The target was an acylphosphatase from Planctomycetota.

Target sequence: MQTCKHVHYRGRVQGVGFRMTTKRIAEGFAVTGYVRNLPDGGVEVVASGESGEVAAFLAAVSERMGSLIREQTMADVACDSFSSFEIRI

Starting antibody Fv, numbered sequentially along each chain: VH: EVQLQQSGAELVKPGASVKLSCKASGYNFDVHFMHWVKQRPGRGLEWIGRIFPAEDYTKYNLKFKSKATLTVDKPSSTAYMQLSSLTSEDSAVYYCARENFLLPPLLAYWGQGTTLTVSS VL: QAVVTQESALTTSPGETVTLTCRSSTGAVTTSLHANWVQEKPRHLFTGLIGGTSNRMPGVPARFSGSLIGNKAALTITGAQTEDEAIYFCALYSNATYVFGGGTKLTVL

The two are predicted to dock like this:
């Protein structure tokens, strides 16, 4: 089942290698999408793929960087077409 | 210290099934992929599949999709692989291995292997 | 589907530099295939050495390095030692799947 998730991370998430680490994690999963710094000091992730794959990817992100994350919110979003998982500016 | 302790050698008859185990310690079992790999002499290594324990999410090599079933028991941090309808082609050493996705994808930590002999 | 090919055997001497290669039947090995290298020593002792083409596991000696050379992934041992005698497997990883090569038996004498 195809699923597309948006996650907004808040906490000590900018300037700490969060985006690069997220992209490296994504390389071990069959997911596409992006990670981006937000003007509010947060980071957003959009991940698209098979539902189990996306869930596993997001769990891995939380495990690796959980100490940096004070709160997060997750929502289903429209599935856009991505060719890879990239850092966006 | 990451450690993977596999179950002991198995001698089984054709047509039977066997369930191999891999007990993990030294890390958060639930949020790391566990892989299974087959080794036959002269045949190198064949990747069987992987499981993400927190989601019970599996992916299989198509060659093994009707042969192998991967499961976990999270409370005991133990991964299992059941092999069904055994033939002599299934005689091999089987390994569990934990993926390290924090340092680009690598099967970094391996169990000691379980020897399976299928003999009439 | 893809076939991953390695030299079946190589011989080197202590202090020499040796390079093992890993080729894919589907085309050039790029960073997107995340070449991985594992070492098998006697009694089924497997250790992951290099992931993502060039990233060394903590504790792996600096004489081991990974790279892309031409259309192949490569494991180079600079200044080989007698304890490096082992079988070395490469694996290519994409789309959540692994394909292993046949392994290279490295003899150091």
């Amino acid at each position: 089942m195809q699923t597309c998730k948006h996650v907004h991370y808040r906490g000590r998430v900018q300037g700490v290698g969060f985006r690069m680490t997220t992209k490296r994690i994504a390389e071990g999963f069959a997911v596409t999408g992006y990670v981006r710094n937000l003007p509010d000091g947060g980071v957003e992730v959009v991940a698209s793929g098979e539902s189990g794959e996306v869930a596993a990817f997001l769990a891995a992100v939380s495990e690796r960087m959980g100490s940096l994350i004070r709160e997060q919110t997750m929502a289903d979003v429209a599935c856009d077409s991505f060719s890879s998982f990239e850092i966006r500016i | 210290e990451v450690q993977l302790q596999q179950s002991g050698a198995e001698l089984v008859k054709p047509g039977a099934s066997v369930k191999l185990s891999c007990k993990a310690s030294g890390y958060n079992f639930d949020v790391h992929f566990m892989h299974w790999v087959k080794q036959r002499p002269g045949r190198g290594l064949e990747w069987i599949g992987r499981i993400f324990p927190a989601e019970d999410y599996t992916k299989y090599n198509l060659k093994f999709k009707s042969k192998a079933t991967l499961t976990v028991d999270k409370p005991s941090s133990t991964a299992y692989m059941q092999l069904s309808s055994l033939t002599s082609e299934d005689s091999a050493v089987y390994y569990c291995a934990r993926e390290n996705f924090l340092l680009p994808p690598l099967l970094a930590y391996w169990g000691q292997g379980t020897t399976l002999t299928v003999s009439s | 589907q893809a076939v991953v090919t390695q030299e079946s055997a190589l011989t080197t001497s202590p202090g020499e530099t040796v390079t093992l290669t890993c080729r894919s039947s589907t085309g050039a090995v790029t960073t997107s295939l995340h070449a991985n290298w594992v070492q098998e020593k006697p009694r089924h002792l497997f250790t992951g050495l290099i992931g993502g083409t060039s990233n060394r596991m903590p504790g792996v000696p600096a004489r081991f390095s990974g790279s892309l050379i031409g259309n192949k992934a490569a494991l180079t041992i600079t200044g080989a030692q007698t304890e490096d005698e082992a079988i070395y497997f490469c694996a290519l990883y994409s789309n959540a799947t692994y394909v292993f090569g046949g392994g290279t038996k490295l003899t150091v004498l």

All structures and changes in binding described here were computational predictions, and none was checked by experiment.

## Mutant 1: heavy-chain Leu102 to Ile

Heavy-chain Leu102, in CDR-H3, packed against the target's Ile25 and Arg64, both in helices. The Leu102 to Ile mutant was predicted to be less able to bind than its parent, the starting design, which was retained. No reliable binding arrangement was obtained, so the new contacts were unknown. Isoleucine is as hydrophobic as leucine but branches closer to the backbone, which may have suited this particular loop less well.

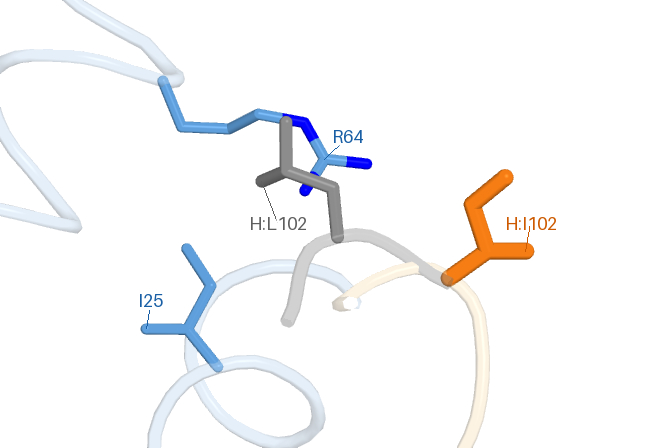
Heavy-chain Leu102 to Ile beside target Ile25 and Arg64, with the old side chain in gray, the new one in orange and target residues in blue. Each close-up shows one of several predicted models, with close polar atoms joined by dashes; the description keeps to bonds found in a majority of the models.

## Mutant 2: heavy-chain Leu103 to Asn

Heavy-chain Leu103, the next residue in CDR-H3, had no persistent contact with the target. Predicted affinity after its replacement by Asn was essentially unchanged, and the parent was kept. Asn103 likewise stayed clear of the target, although neighbouring Leu102 lost its packing against target Ile25. A polar side chain was probably tolerated because this position contributed little surface to the interface.

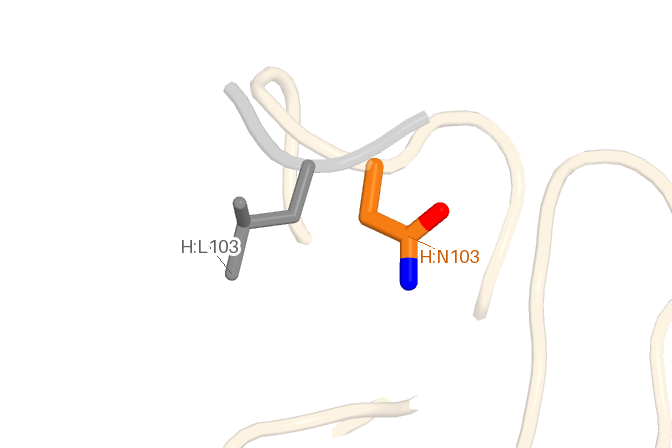
Heavy-chain Leu103 to Asn, with no target residue near enough to be drawn.

## Mutant 3: light-chain Tyr93 to Glu

Light-chain Tyr93, in CDR-L3, lay against the target's Gly28 and formed a hydrogen bond to its backbone. With Glu in this position, predicted binding fell sharply, and the replacement was dropped. The mutant could not be placed on the target with confidence. Glycine has no side chain and leaves a patch of backbone that a flat ring can cover. Glutamate probably covered it poorly, and may also have brought negative charge too close to target Glu27.

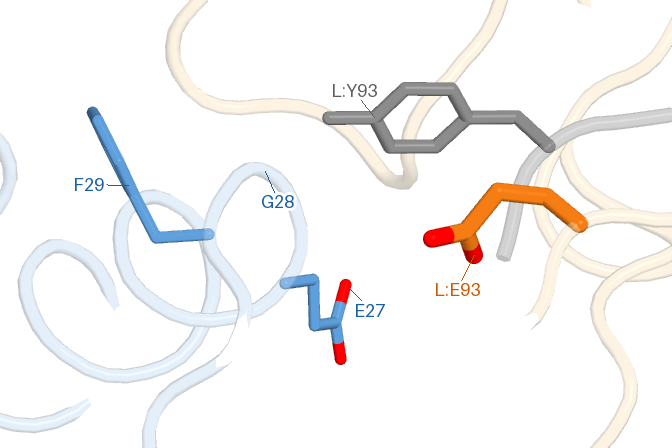
Light-chain Tyr93 to Glu, shown with target Glu27, Gly28 and Phe29.

## Mutant 4: light-chain Tyr93 to Phe

Light-chain Tyr93 to Phe removed only the hydroxyl from the ring that packed on, and hydrogen-bonded to, target Gly28. This mutant was predicted to be better able to bind, and it became the parent. Phe93 still rested on Gly28 without the hydrogen bond, and heavy-chain Pro104 gained packing against target Arg24. The ring therefore appeared to be the useful part of the tyrosine. A hydroxyl must shed water to enter an interface, and its hydrogen bond may not have repaid that cost.

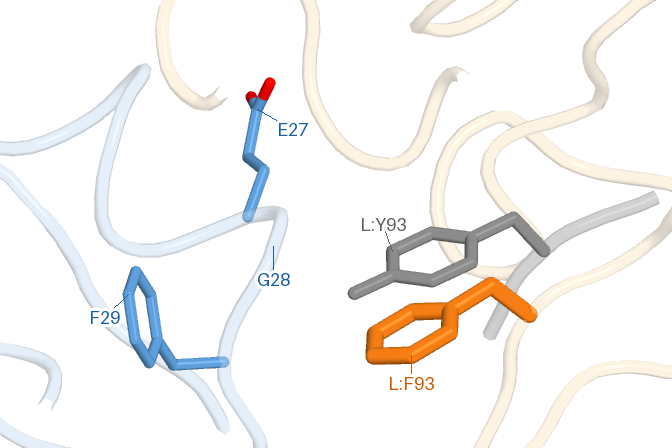
Light-chain Tyr93 to Phe, shown with target Glu27, Gly28 and Phe29.

## Mutant 5: light-chain Asn55 to Thr

Light-chain Asn55, in CDR-L2, only grazed the target's Arg24. Computed affinity after Asn55 to Thr was about the same, so the Phe93 parent stood. Thr55 made no lasting contact with the target. Elsewhere, heavy-chain Tyr57 stopped packing on target Glu50, and heavy-chain Pro104 on target Glu27. The neutral result suggested that these contacts, like the one made by Asn55, were peripheral.

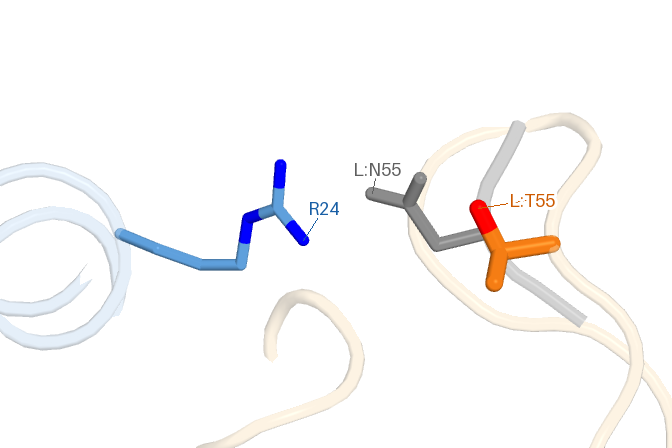
Light-chain Asn55 to Thr near target Arg24.

## Mutant 6: heavy-chain Phe33 to Ser

Heavy-chain Phe33, in CDR-H1, packed against the target's Phe29, a loop residue directly after Gly28. When it was replaced by Ser, modelled binding dropped steeply, and the parent was retained. No dependable model of the complex emerged. Two phenyl rings in contact bury considerable nonpolar surface, and the small, polar serine probably left a gap beside target Phe29.

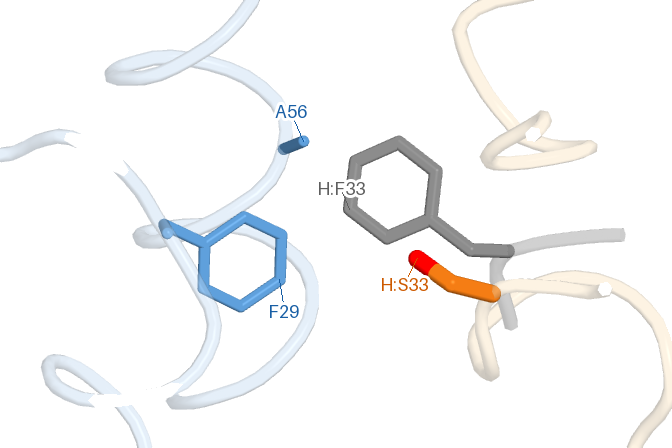
Heavy-chain Phe33 to Ser, shown with target Phe29 and Ala56.

## Mutant 7: light-chain Leu33 to Asp

Light-chain Leu33, in CDR-L1, did not consistently touch the target. The Leu33 to Asp mutant was expected to bind about as well as the parent and was not carried forward. Asp33 also remained out of contact, which probably explained why a new charge mattered so little. Heavy-chain Phe52 picked up packing on target Phe29, while heavy-chain Tyr57 and Pro104 lost theirs on target Glu50 and Glu27, respectively.

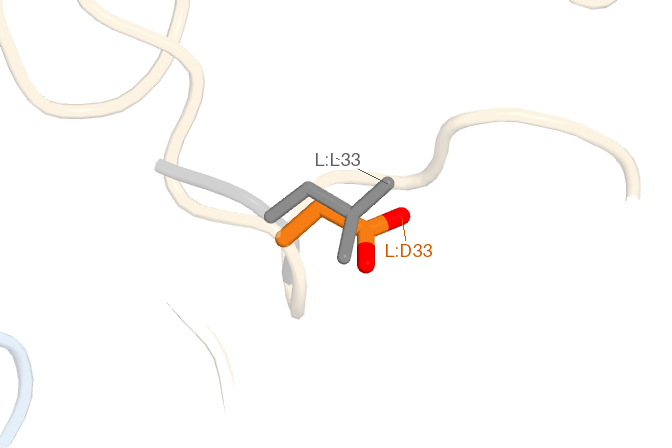
Light-chain Leu33 to Asp, with no target residue within drawing range.

## Mutant 8: heavy-chain Tyr57 to Ala

Heavy-chain Tyr57, in CDR-H2, packed against target Glu50 in a strand and against Gly52 and Glu53 in the following helix. It also hydrogen-bonded to both glutamates. Predicted affinity after Tyr57 to Ala was greatly reduced, and the parent was kept. The position of the mutant on the target was uncertain. Tyrosine likely suited this acidic patch by offering both a broad ring and a hydrogen-bond donor. Alanine removed the two together, so their contributions could not be separated.

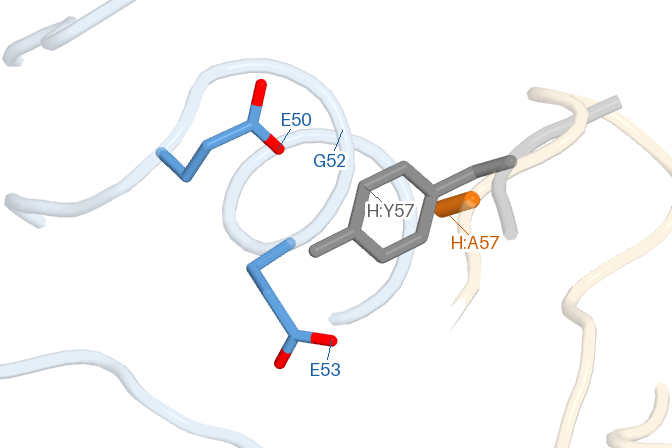
Heavy-chain Tyr57 to Ala beside target Glu50, Gly52 and Glu53.

## Mutant 9: heavy-chain Glu55 to Arg

Heavy-chain Glu55, also in CDR-H2, packed against Ala55 in a target helix. With Arg in its place, predicted binding went down markedly, and the replacement was discarded. Arg55 only brushed target Ala55, and heavy-chain Phe101 lost its packing on target Ala60. The longer, oppositely charged side chain may have disturbed how the antibody sat along this helix, but these modest contact changes did not fully explain so large an effect.

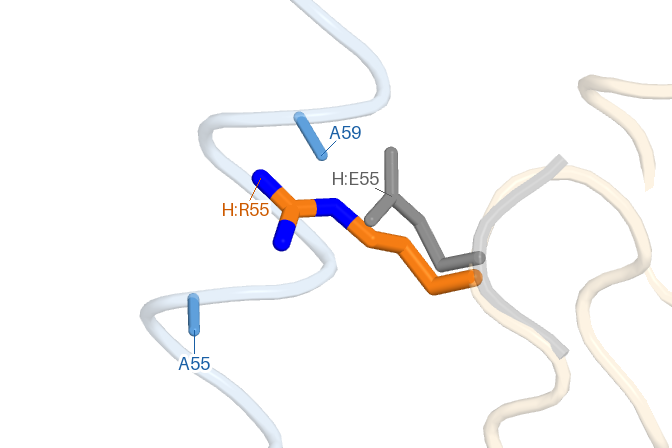
Heavy-chain Glu55 to Arg near target Ala55 and Ala59, with the parent superimposed on the mutant's pose.

## Mutant 10: heavy-chain Phe52 to Trp

Heavy-chain Phe52, in CDR-H2, lay over the target's Ala56 and Ala59, about a helical turn apart. The Phe52 to Trp mutant was predicted to be much less able to bind, leaving the parent in place. It gave no trustworthy bound structure. Small alanine side chains allow a ring to approach a helix closely, and the bulkier indole was probably too large for the space that the phenyl ring had filled.

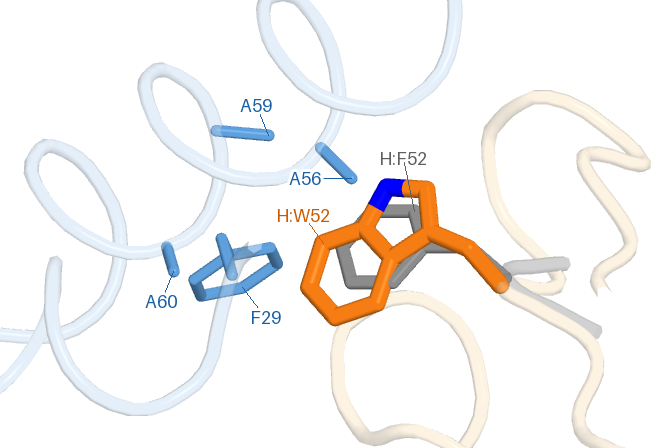
Heavy-chain Phe52 to Trp among target Phe29, Ala56, Ala59 and Ala60.

## Mutant 11: light-chain Phe93 to Gln

Light-chain Phe93, inherited from mutant 4, packed on target Gly28. Computed affinity after Phe93 to Gln was far lower, and Phe was retained. The binding mode again could not be assigned with confidence. Because neutral glutamine fared badly, as charged glutamate had, charge alone was an unlikely explanation. The residues tried here together pointed to a need for an aromatic ring over the glycine.

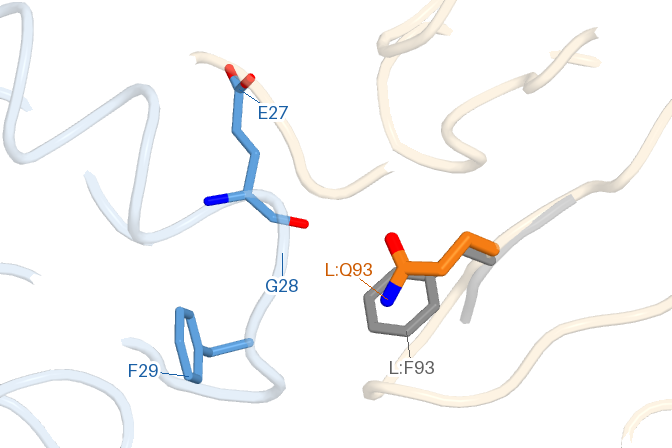
Light-chain Phe93 to Gln near target Glu27, Gly28 and Phe29, with the mutant superimposed on the parent's pose.

## Mutant 12: heavy-chain Leu102 to Ile

Heavy-chain Leu102 to Ile was next made in the parent carrying light-chain Phe93, where the leucine still packed against target Ile25 and Arg64. Predicted binding stayed about level, and the parent was kept. Ile102 held the contact with Arg64 but not that with Ile25. Packing against Arg64 was apparently enough in this background, and the contrast with mutant 1 suggested that the effect of isoleucine depended on the rest of the interface.

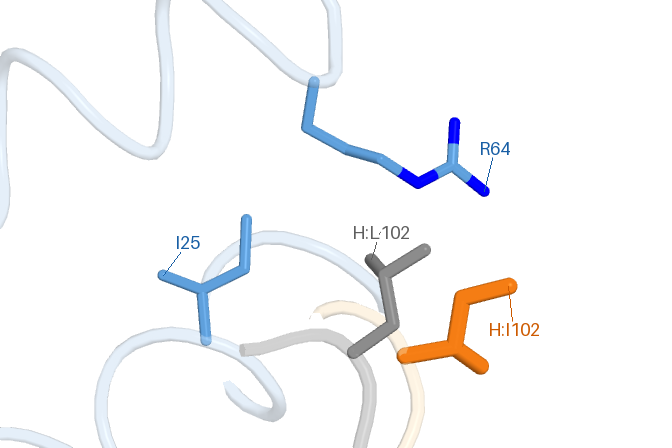
Heavy-chain Leu102 to Ile in the light-chain Phe93 background, beside target Ile25 and Arg64.

## Mutant 13: heavy-chain Leu102 to Tyr

Heavy-chain Leu102 to Tyr put an aromatic residue at the same site, where leucine touched target Ile25 and Arg64. The mutant was predicted to be roughly as able to bind as the parent and was not adopted. Tyr102 packed only on Arg64. Heavy-chain Phe52 gained packing on target Phe29, whereas heavy-chain Phe101 and Pro104 lost theirs on target Ala60 and Glu27, respectively. The site seemed to have room for a ring, perhaps because arginine is long and flexible, but drew no net benefit from it.

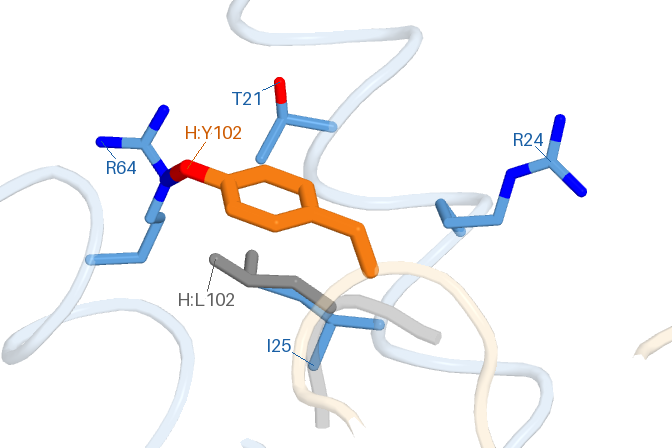
Heavy-chain Leu102 to Tyr, shown with target Thr21, Arg24, Ile25 and Arg64.

## Mutant 14: heavy-chain Phe101 to Gln

Heavy-chain Phe101, in CDR-H3, packed against target Ile25 on one helix and Ala60, Glu63 and Arg64 on the other. Predicted affinity after Phe101 to Gln was greatly improved, and this mutant became the parent, with light-chain Phe93 retained. Gln101 made only glancing contact with target Arg24, Ile25 and Ala60. In CDR-H2, however, Phe52 gained packing on target Phe29, and Glu55 on target Ala56.

The rigid ring may have propped the antibody away from the target, so that a slimmer, flexible side chain let CDR-H2 settle closer. The contacts explained the gain only in part, since the same contact between heavy-chain Phe52 and target Phe29 had appeared in mutants 7 and 13 without a predicted benefit.

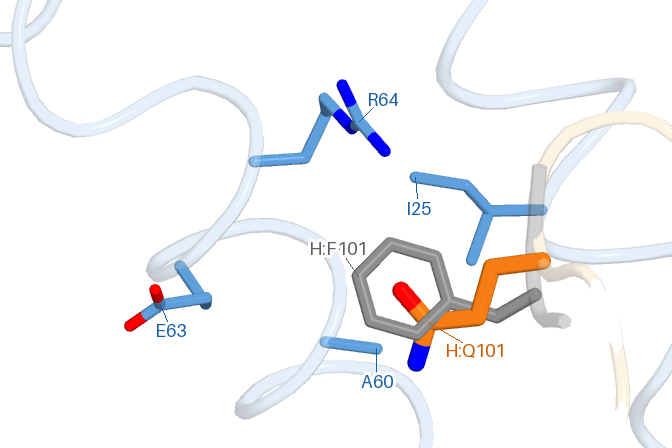
Heavy-chain Phe101 to Gln among target Ile25, Ala60, Glu63 and Arg64.

## Mutant 15: heavy-chain Leu102 to Ile

Heavy-chain Leu102 to Ile was made in the parent carrying heavy-chain Gln101, in which the leucine packed only on target Arg64. Modelled binding went down substantially, and Leu102 was kept. Ile102 still packed on Arg64, so the contacts did not account for the loss. Branching near the backbone may have restricted CDR-H3 to a degree that depended on its surroundings. The same replacement had thus been unfavourable, neutral and strongly unfavourable in the predictions for three different parents.

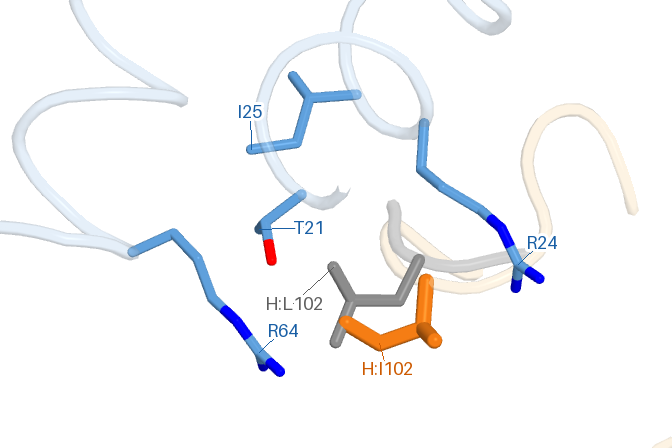
Heavy-chain Leu102 to Ile in the heavy-chain Gln101 background, shown with target Thr21, Arg24, Ile25 and Arg64.

## Best design and preferences of the target

The best design was mutant 14, which combined light-chain Tyr93 to Phe with heavy-chain Phe101 to Gln. Its interface was modelled with confidence, and it was predicted to bind far better than the starting antibody.

Its sequence was: VH: EVQLQQSGAELVKPGASVKLSCKASGYNFDVHFMHWVKQRPGRGLEWIGRIFPAEDYTKYNLKFKSKATLTVDKPSSTAYMQLSSLTSEDSAVYYCARENQLLPPLLAYWGQGTTLTVSS VL: QAVVTQESALTTSPGETVTLTCRSSTGAVTTSLHANWVQEKPRHLFTGLIGGTSNRMPGVPARFSGSLIGNKAALTITGAQTEDEAIYFCALFSNATYVFGGGTKLTVL

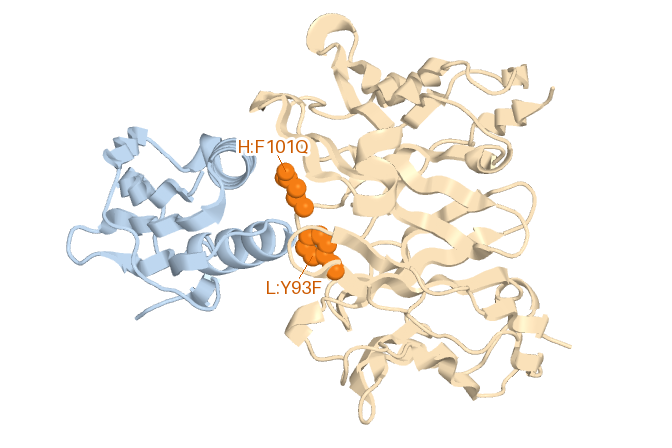
The whole final complex, with the target in pale blue, the antibody in pale orange and the side chains that differ from the start as orange spheres.

The predictions favoured an interface carried by well-fitted aromatic rings on two target helices and the adjoining residues. These were light-chain Phe93 over target Gly28, heavy-chain Phe33 against target Phe29, heavy-chain Phe52 across target Phe29, Ala56 and Ala59, and heavy-chain Tyr57 on target Glu50, Gly52 and Glu53. Heavy-chain Glu55 was preferred to Arg beside target Ala55, and Leu was the safest choice at heavy-chain 102, against target Arg64. At heavy-chain 101, between the helices, a flexible polar residue was favoured over a ring that made more extensive contact.

Other contacts in the best design were not tested by replacement. Heavy-chain Arg50 formed a salt bridge with target Glu53 and a hydrogen bond to the Gly28 backbone. Heavy-chain Asn28 and Val31 met target Glu63, heavy-chain Pro104 packed on target Arg24, Glu27 and Gly28, and light-chain His34 packed on target Glu27.

Heavy-chain 103 and light-chain 33 and 55, which had little or no target contact, tolerated the replacements tried. The predictions argued against exchanging the rings at light-chain 93 and heavy-chain 33 and 57 for small or polar aliphatic residues, against enlarging heavy-chain 52 to Trp, and against placing Arg at heavy-chain 55 or Ile at heavy-chain 102.